# Minibinder mutations against a Stomoxys calcitrans MD-2-related protein

The target is an MD-2-related lipid-recognition domain-containing protein from Stomoxys calcitrans.

Target sequence: MRLFNKCLFLTIVLHLVCSNRMVIKKVTCLSMDPEFSKFDLCQLNTKKDNRIDITLRLLKPPITKALATVQFLFGNSFKMAMINNTWDFCQFMKNRQRASVFGRIFDYVATYSNLNHTCPYNHDIYIRNFTLMGKNTLIAGPSGVYKISLNASINRMDRLYVSLVMAVTN

Starting binder sequence: SEEEERLLHIIKQFAGLARLLKYLKGGDDGKLDDKEVEKVAKIVMNVLKYAYPGISDEEYEIVYKEVKKVLRS

Co-folded model of the target and the binder:
């Protein structure tokens, strides 16, 4: 075994780990209407590269109308909003525009979830093993704390909130 | 100098943020028109002022120019 190749590999791996490092620190799931839905699972698995599992049990299906308010925030107080927009989720899924702000954000979640179909939703909602690790340097901005949040108004009522807090080191 | 190295690290970080927001907010061709460049640059520079409140006007202008270059590319 060539020692040079092992040293080069370790140097490359250390360089990748030390630059553009993003670590998921916290996941928060809140039901604002427990009669509509409950989170049976909302877990950051620190033993599995901080992967996230979420289960939302629907008590009053179907979901036929959903407005998703997404915020992307910077700083410890989360006052600096870089994205703060609301989308009609069911209309988005019907006319899937992947080259839009919501389309690009949703694409990171879609393959980890059972959300990748048009409305209505007649089933519990799952996210499994979600990660941003190794995908890219998507969060290659200033060192600090970032938050991405979703507030969902489903069938015309505020029902749930999900957020993800991330630390970036450059 | 240490001052120049610090500024280069700031530029790298905020160019990175600009690339992310361009990716997210870009159109079908991945580009921003001139109005969107100014809006996104303002967002990036507001984050800069928050993260580095003591930044000089000269340094601010240097970073601003680099951010706009990224957004226009």

All structures and outcomes here are computed predictions, untested by experiment.

## Val17 and Trp21

There is reason to expect that valine in place of Leu17, with tryptophan in place of Leu21, makes binding much weaker. In the binder's first helix, Leu17 rests against target Met82 and Pro142, while Leu21 grazes Met82. The mutant cannot be placed reliably, so either lost reach or added bulk could be responsible.

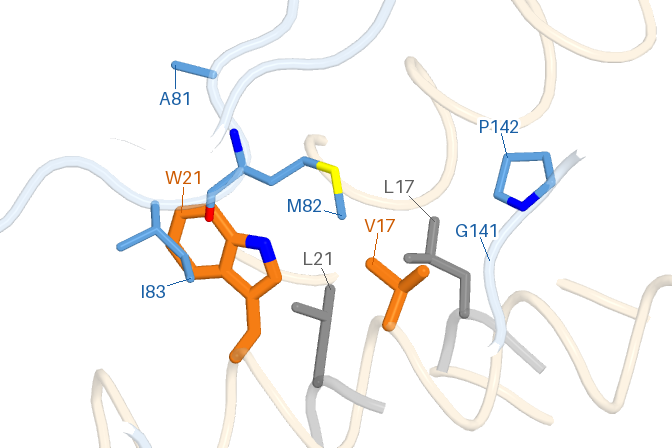
Valine in place of Leu17 and tryptophan in place of Leu21 near target Met82 and Pro142, with old side chains gray, new ones orange and target residues blue. Here and below, any dashes link polar atoms that lie close in one sampled model; the text follows the consensus of the predictions, so the two can differ.

## Lys23 and Ala24

The mutant with lysine in place of Tyr23 and alanine in place of Leu24 should bind far less avidly than the parent sequence. Tyr23 lies against target Arg104 and Tyr108, and both original residues make backbone hydrogen bonds to Arg104. These contacts disappear, and Ala24 meets target Ile83 instead. Lys23 brings positive charge near Arg104, so repulsion may contribute.

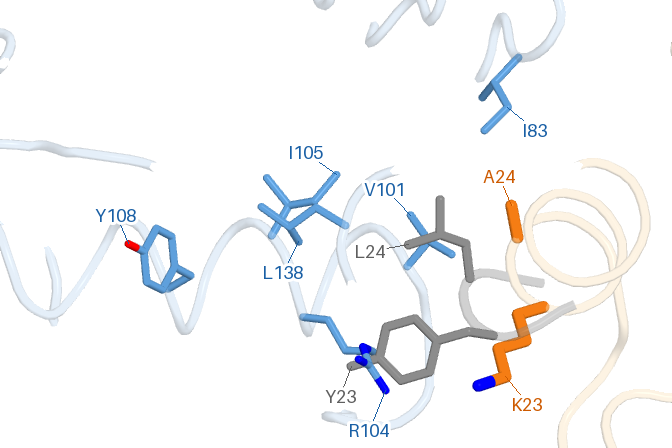
Lys23 and Ala24 near target Ile83, Arg104 and Tyr108.

## Met20 and Arg21

According to the prediction, methionine in place of Leu20, with arginine in place of Leu21, leaves the binder much worse at binding. Leu20 touches target Phe72 and Leu138, but no dependable arrangement emerges for the mutant. Arginine's charge may suit these greasy surroundings poorly, though its effect is not isolated.

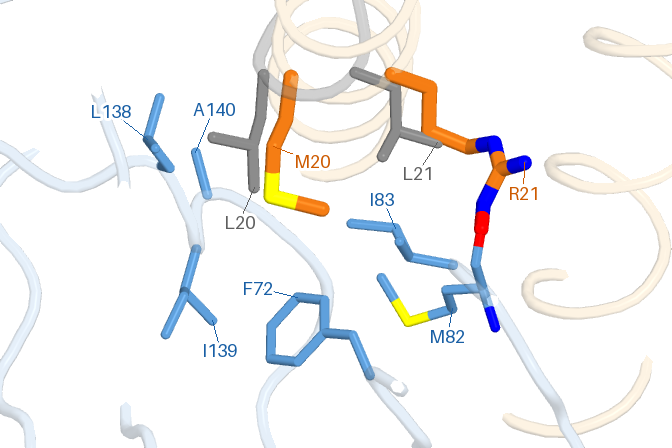
Met20 and Arg21 near target Phe72, Met82 and Leu138.

## Gln20

For this binder, glutamine in place of Leu20 is predicted to hinder binding. Glutamine keeps the contact with target Leu138 but loses Phe72, suggesting that a polar amide is a poor match for this hydrophobic patch.

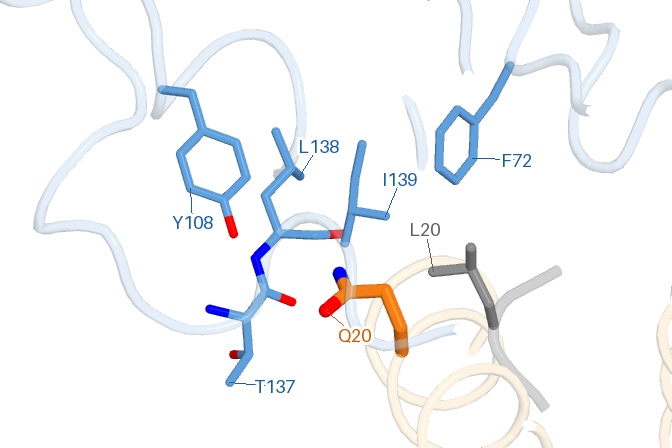
Gln20 near target Phe72 and Leu138.

## Arg12

With arginine in place of Lys12, modelled binding holds steady. Both first-helix side chains are positive and only brush target Ala140, so little changes locally. The parent sequence stays.

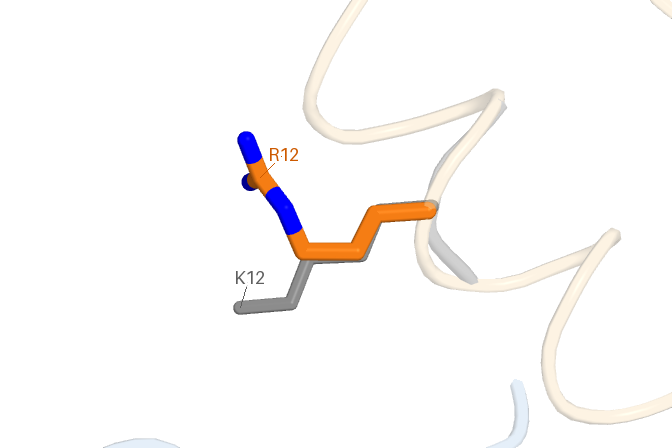
Arg12, with no target residue close enough to draw.

## Trp47

Tryptophan in place of Val47 is expected to weaken binding sharply. Val47, on the binder's second helix, nestles against target Phe74 and Met82. The mutant's position on the target is uncertain, plausibly because the large indole cannot fit the space valine fills.

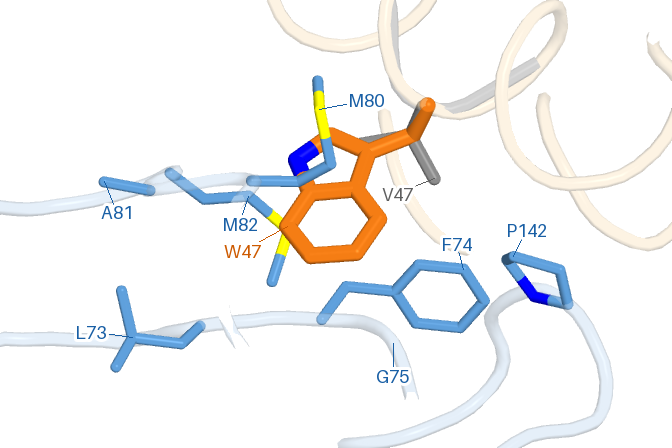
Trp47 laid onto the earlier design's pose, near target Phe74, Met80 and Met82.

## Glu13 and Arg25

There is reason to expect that glutamate in place of Gln13, with arginine in place of Lys25, makes binding weaker. Glu13 retains glutamine's contact with target Pro142 and its hydrogen bond to the Ser143 backbone, adding contact with Gly141 and a bond to Asn170. Arg25 trades contact with target Val101 for a hydrogen bond to the Met82 backbone, while binder Leu24 loses its bond to target Arg104. New hydrogen bonds evidently do not guarantee a better prediction.

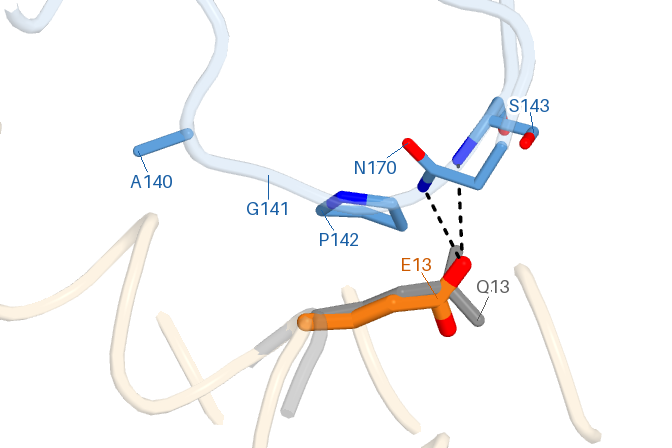
Glu13 near target Pro142, Ser143 and Asn170.

## Gln28

The mutant with glutamine in place of Asp28 should bind about as well as the parent sequence. This loop residue goes from skimming target Ala99 to resting on it, while binder Tyr23 loses target Tyr108. The negative charge seems dispensable, but the mutation is not kept.

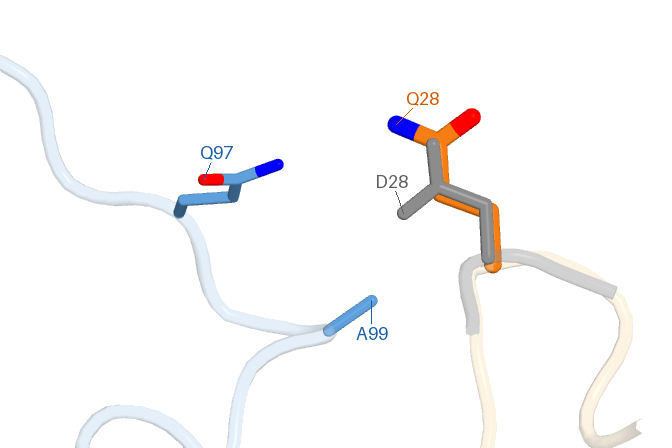
Gln28 near target Gln97 and Ala99.

## Val43 and Phe50

According to the prediction, the variant with valine in place of Ile43 and phenylalanine in place of Tyr50 binds worse than the parent sequence. Both second-helix positions keep their target partners: Met82 for Val43, and Phe74, Gly75 and Met80 for Phe50. Binder Tyr23 loses target Tyr108, but the contacts offer no clear explanation.

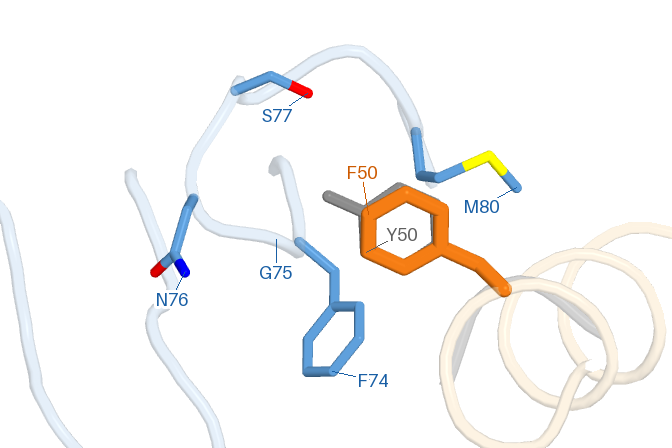
Phe50 near target Phe74, Gly75 and Met80.

## Phe13

For this binder, phenylalanine in place of Gln13 greatly hinders predicted binding. The ring touches target Gly141, Pro142 and Asn170 but cannot make glutamine's hydrogen bond to the Ser143 backbone. A rigid, bulky group may sit awkwardly against this loop.

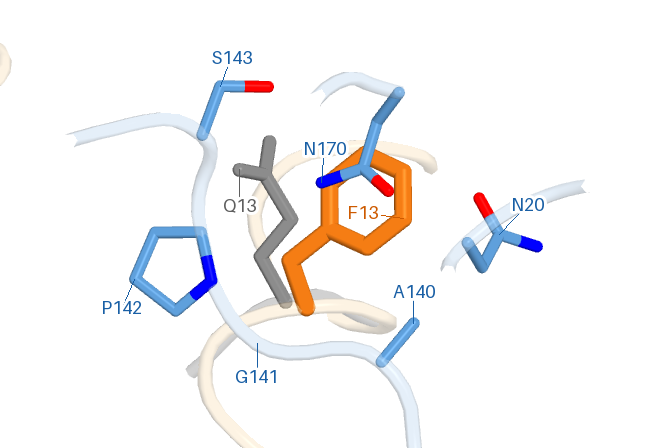
Phe13 near target Pro142, Ser143 and Asn170.

## Glu25

With glutamate in place of Lys25, binding drops in the model. Lysine, at the end of the first helix, leans on target Val101, whereas glutamate only grazes Ile83, Val101 and Arg104. Binder Leu24 also loses its bond to target Arg104. The shorter, charged side chain probably covers the hydrophobic surface less well.

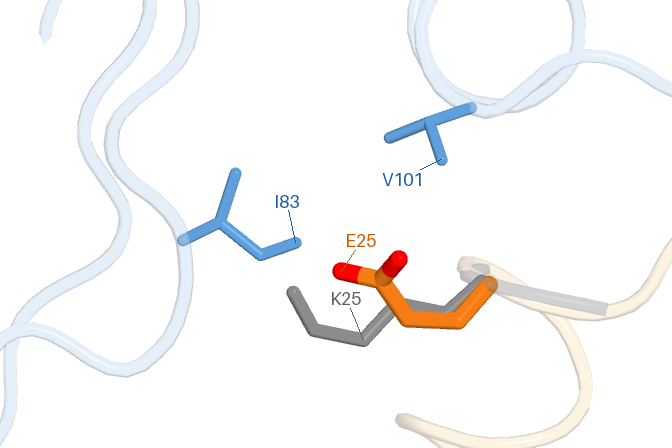
Glu25 near target Ile83 and Val101, with the old binder laid onto the new pose.

## Met13 and Phe50

Methionine in place of Gln13, with phenylalanine in place of Tyr50, is expected to leave binding about as it is, and the parent sequence stays. Met13 touches target Gly141, Pro142 and Asn170 without bonding to Ser143, and Phe50 keeps tyrosine's partners. That hydrogen bond therefore seems dispensable here, and Phe13's problem is more likely its shape.

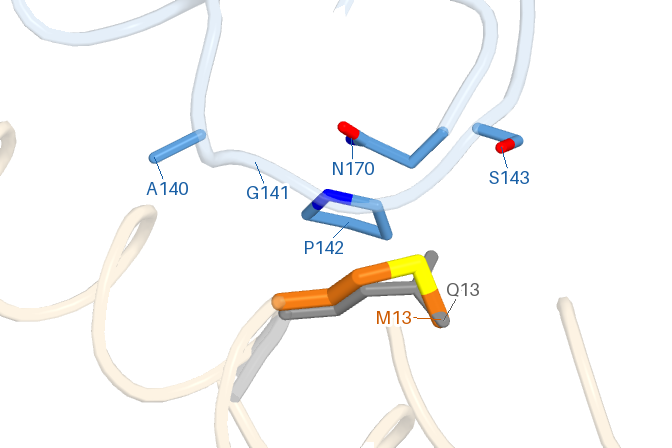
Met13 near target Gly141, Pro142 and Asn170.

## Gly24

There is reason to expect that glycine in place of Leu24 makes binding much weaker. The binder shifts, Gly24 only skims target Trp87 and Val101, and binder positions 23 and 24 lose their backbone bonds to target Arg104. Since the alanine-containing mutant loses these too, leucine's bulk may help hold this helix end in position.

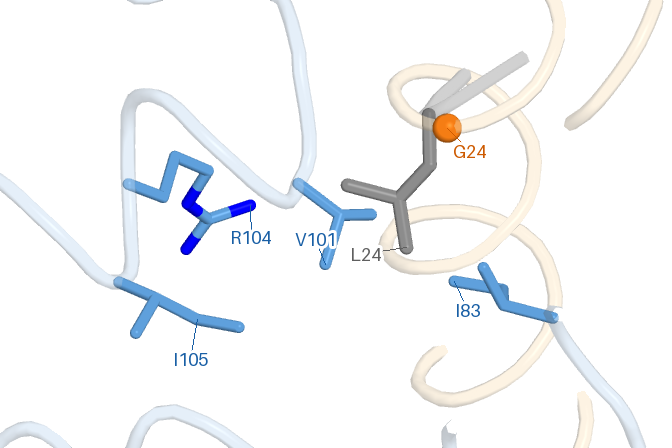
Gly24 near target Ile83, Val101 and Arg104.

## Phe25

The mutant with phenylalanine in place of Lys25 should bind more avidly than the parent sequence. The ring keeps the contact with target Val101 and adds Ile83, probably covering these hydrophobic side chains better than a charged residue can. This mutant becomes the parent sequence.

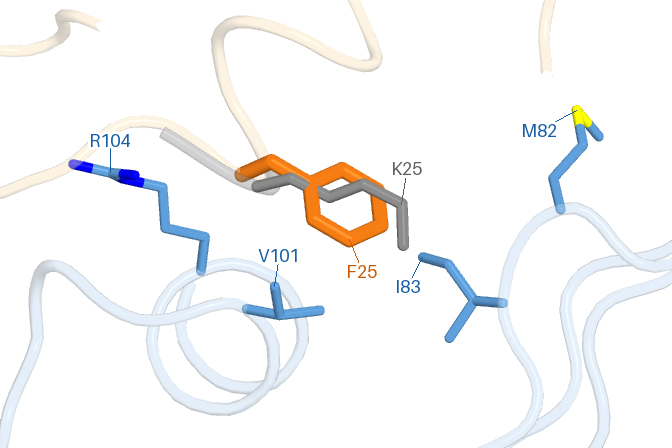
Phe25 near target Ile83 and Val101.

## Glu25 and Asp51

According to the prediction, the variant with glutamate in place of Phe25 and aspartate in place of Ala51 binds far worse than the parent sequence. Glu25 scarcely reaches target Ile83 and Val101. Asp51 still touches target Phe74, now setting a charge against the ring, and binder Tyr50 loses a hydrogen bond that the parent sequence makes to target Ser77. Both carboxylates may be mismatched to their nonpolar neighbours.

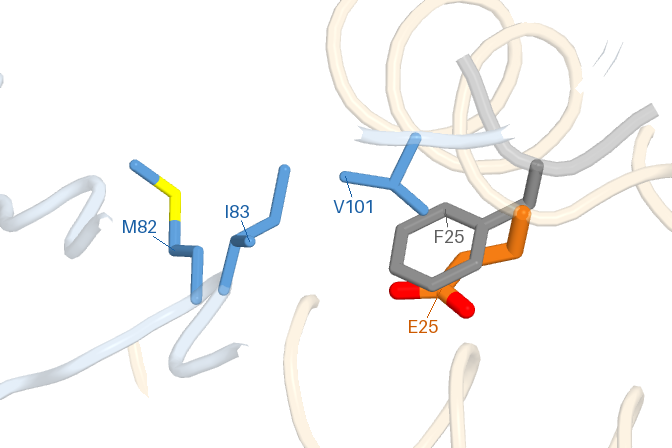
Glu25 near target Met82, Ile83 and Val101.

## Phe20 and Ser26

For this binder, phenylalanine in place of Leu20, with serine in place of Gly26, is predicted to help binding. In the parent sequence Leu20 holds only target Phe72, whereas Phe20 also reaches Leu138 and Ile139. In the loop, Ser26 preserves glycine's backbone bond to target Arg104. Fuller hydrophobic packing is a plausible reason, though neither mutation is tested alone. Both enter the parent sequence.

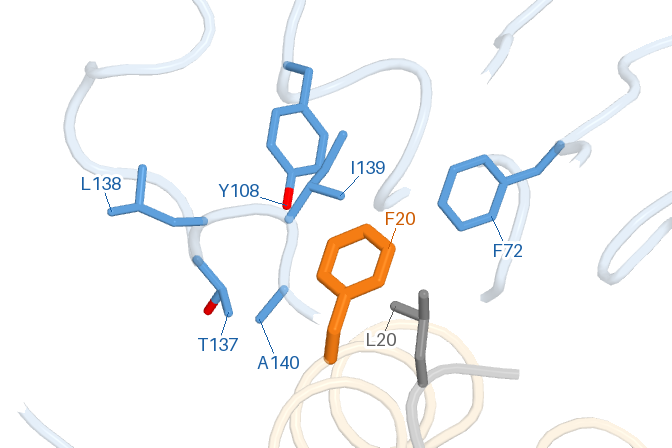
Phe20 near target Phe72, Leu138 and Ile139.

## Phe15 and Asn20

With phenylalanine in place of Ala15 and asparagine in place of Phe20, modelled binding falls. Phe15 reaches target Leu14, where alanine has no lasting contact. Asn20 touches target Leu138 and hydrogen-bonds to its backbone, but gives up Phe72 and Ile139. As with glutamine, an amide seems to serve this patch poorly, although Phe15 may share the blame.

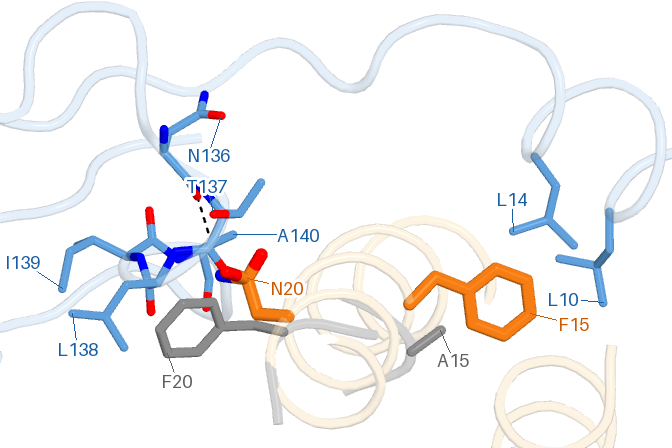
Phe15 and Asn20 near target Leu14, Leu138 and Ile139.

## Tyr20 and Leu50

Tyrosine in place of Phe20, with leucine in place of Tyr50, is expected to weaken binding. Tyr20 keeps target Phe72 and Leu138 and gains a hydrogen bond to Tyr108, but loses Ile139. Leu50 retains target Phe74 while losing Gly75, Met80 and the bond to Ser77. Either the added hydroxyl at 20 or the missing ring at 50 could account for the decline.

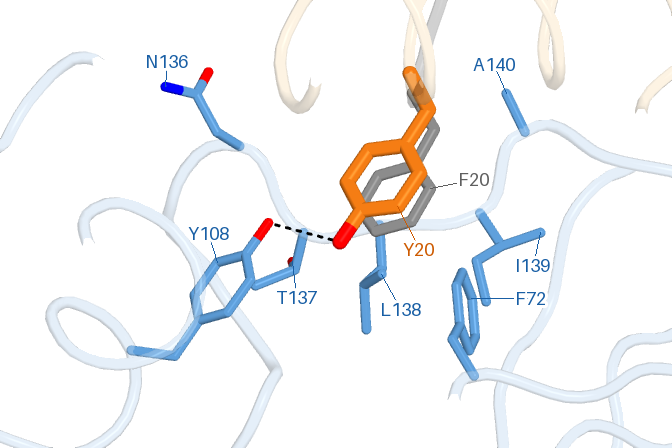
Tyr20 near target Phe72, Tyr108 and Leu138.

## What this target wants from a binder

The best design carries phenylalanine in place of Leu20, phenylalanine in place of Lys25 and serine in place of Gly26. It is predicted to bind far better than the starting binder, with a confidently modelled interface.

Final binder sequence: SEEEERLLHIIKQFAGLARFLKYLFSGDDGKLDDKEVEKVAKIVMNVLKYAYPGISDEEYEIVYKEVKKVLRS

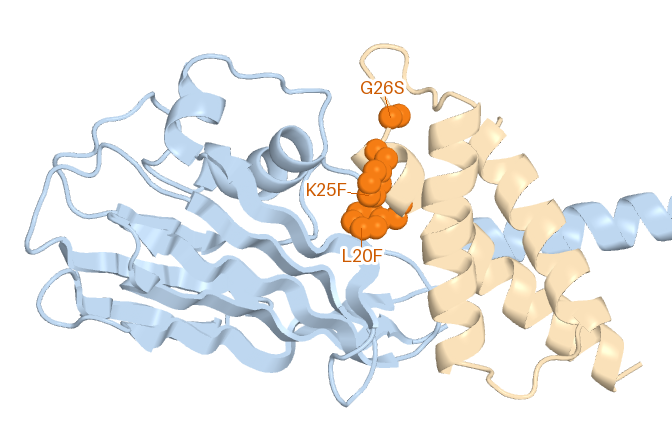
The final complex, with the target pale blue, the binder pale orange and side chains that differ from the start as orange spheres.

The predictions favor hydrophobic coverage from both binder helices. On the first, Phe25 covers target Ile83 and Val101 and is the only gain traced to a single mutation. Phe20 spans target Phe72, Leu138 and Ile139, and Leu17 meets Met82 and Pro142. On the second, Ile43, a compact Val47, an aromatic residue at 50 and Ala51 cover the target surface around Phe74, Met80 and Met82.

They also favor keeping binder Tyr23 and Leu24, whose backbones join those of Ser26 and Gly27 in hydrogen-bonding to target Arg104. Position 13 appears to suit a flexible side chain such as glutamine or methionine, while 12 and 28 tolerate the similar residues tried.

The clearest things to avoid, by these predictions, are bulky rings at binder positions 13 and 47, glycine at 24, an amide at 20 and glutamate at 25. Paired mutations also cast doubt on lysine at 23, tryptophan or arginine at 21 and aspartate at 51.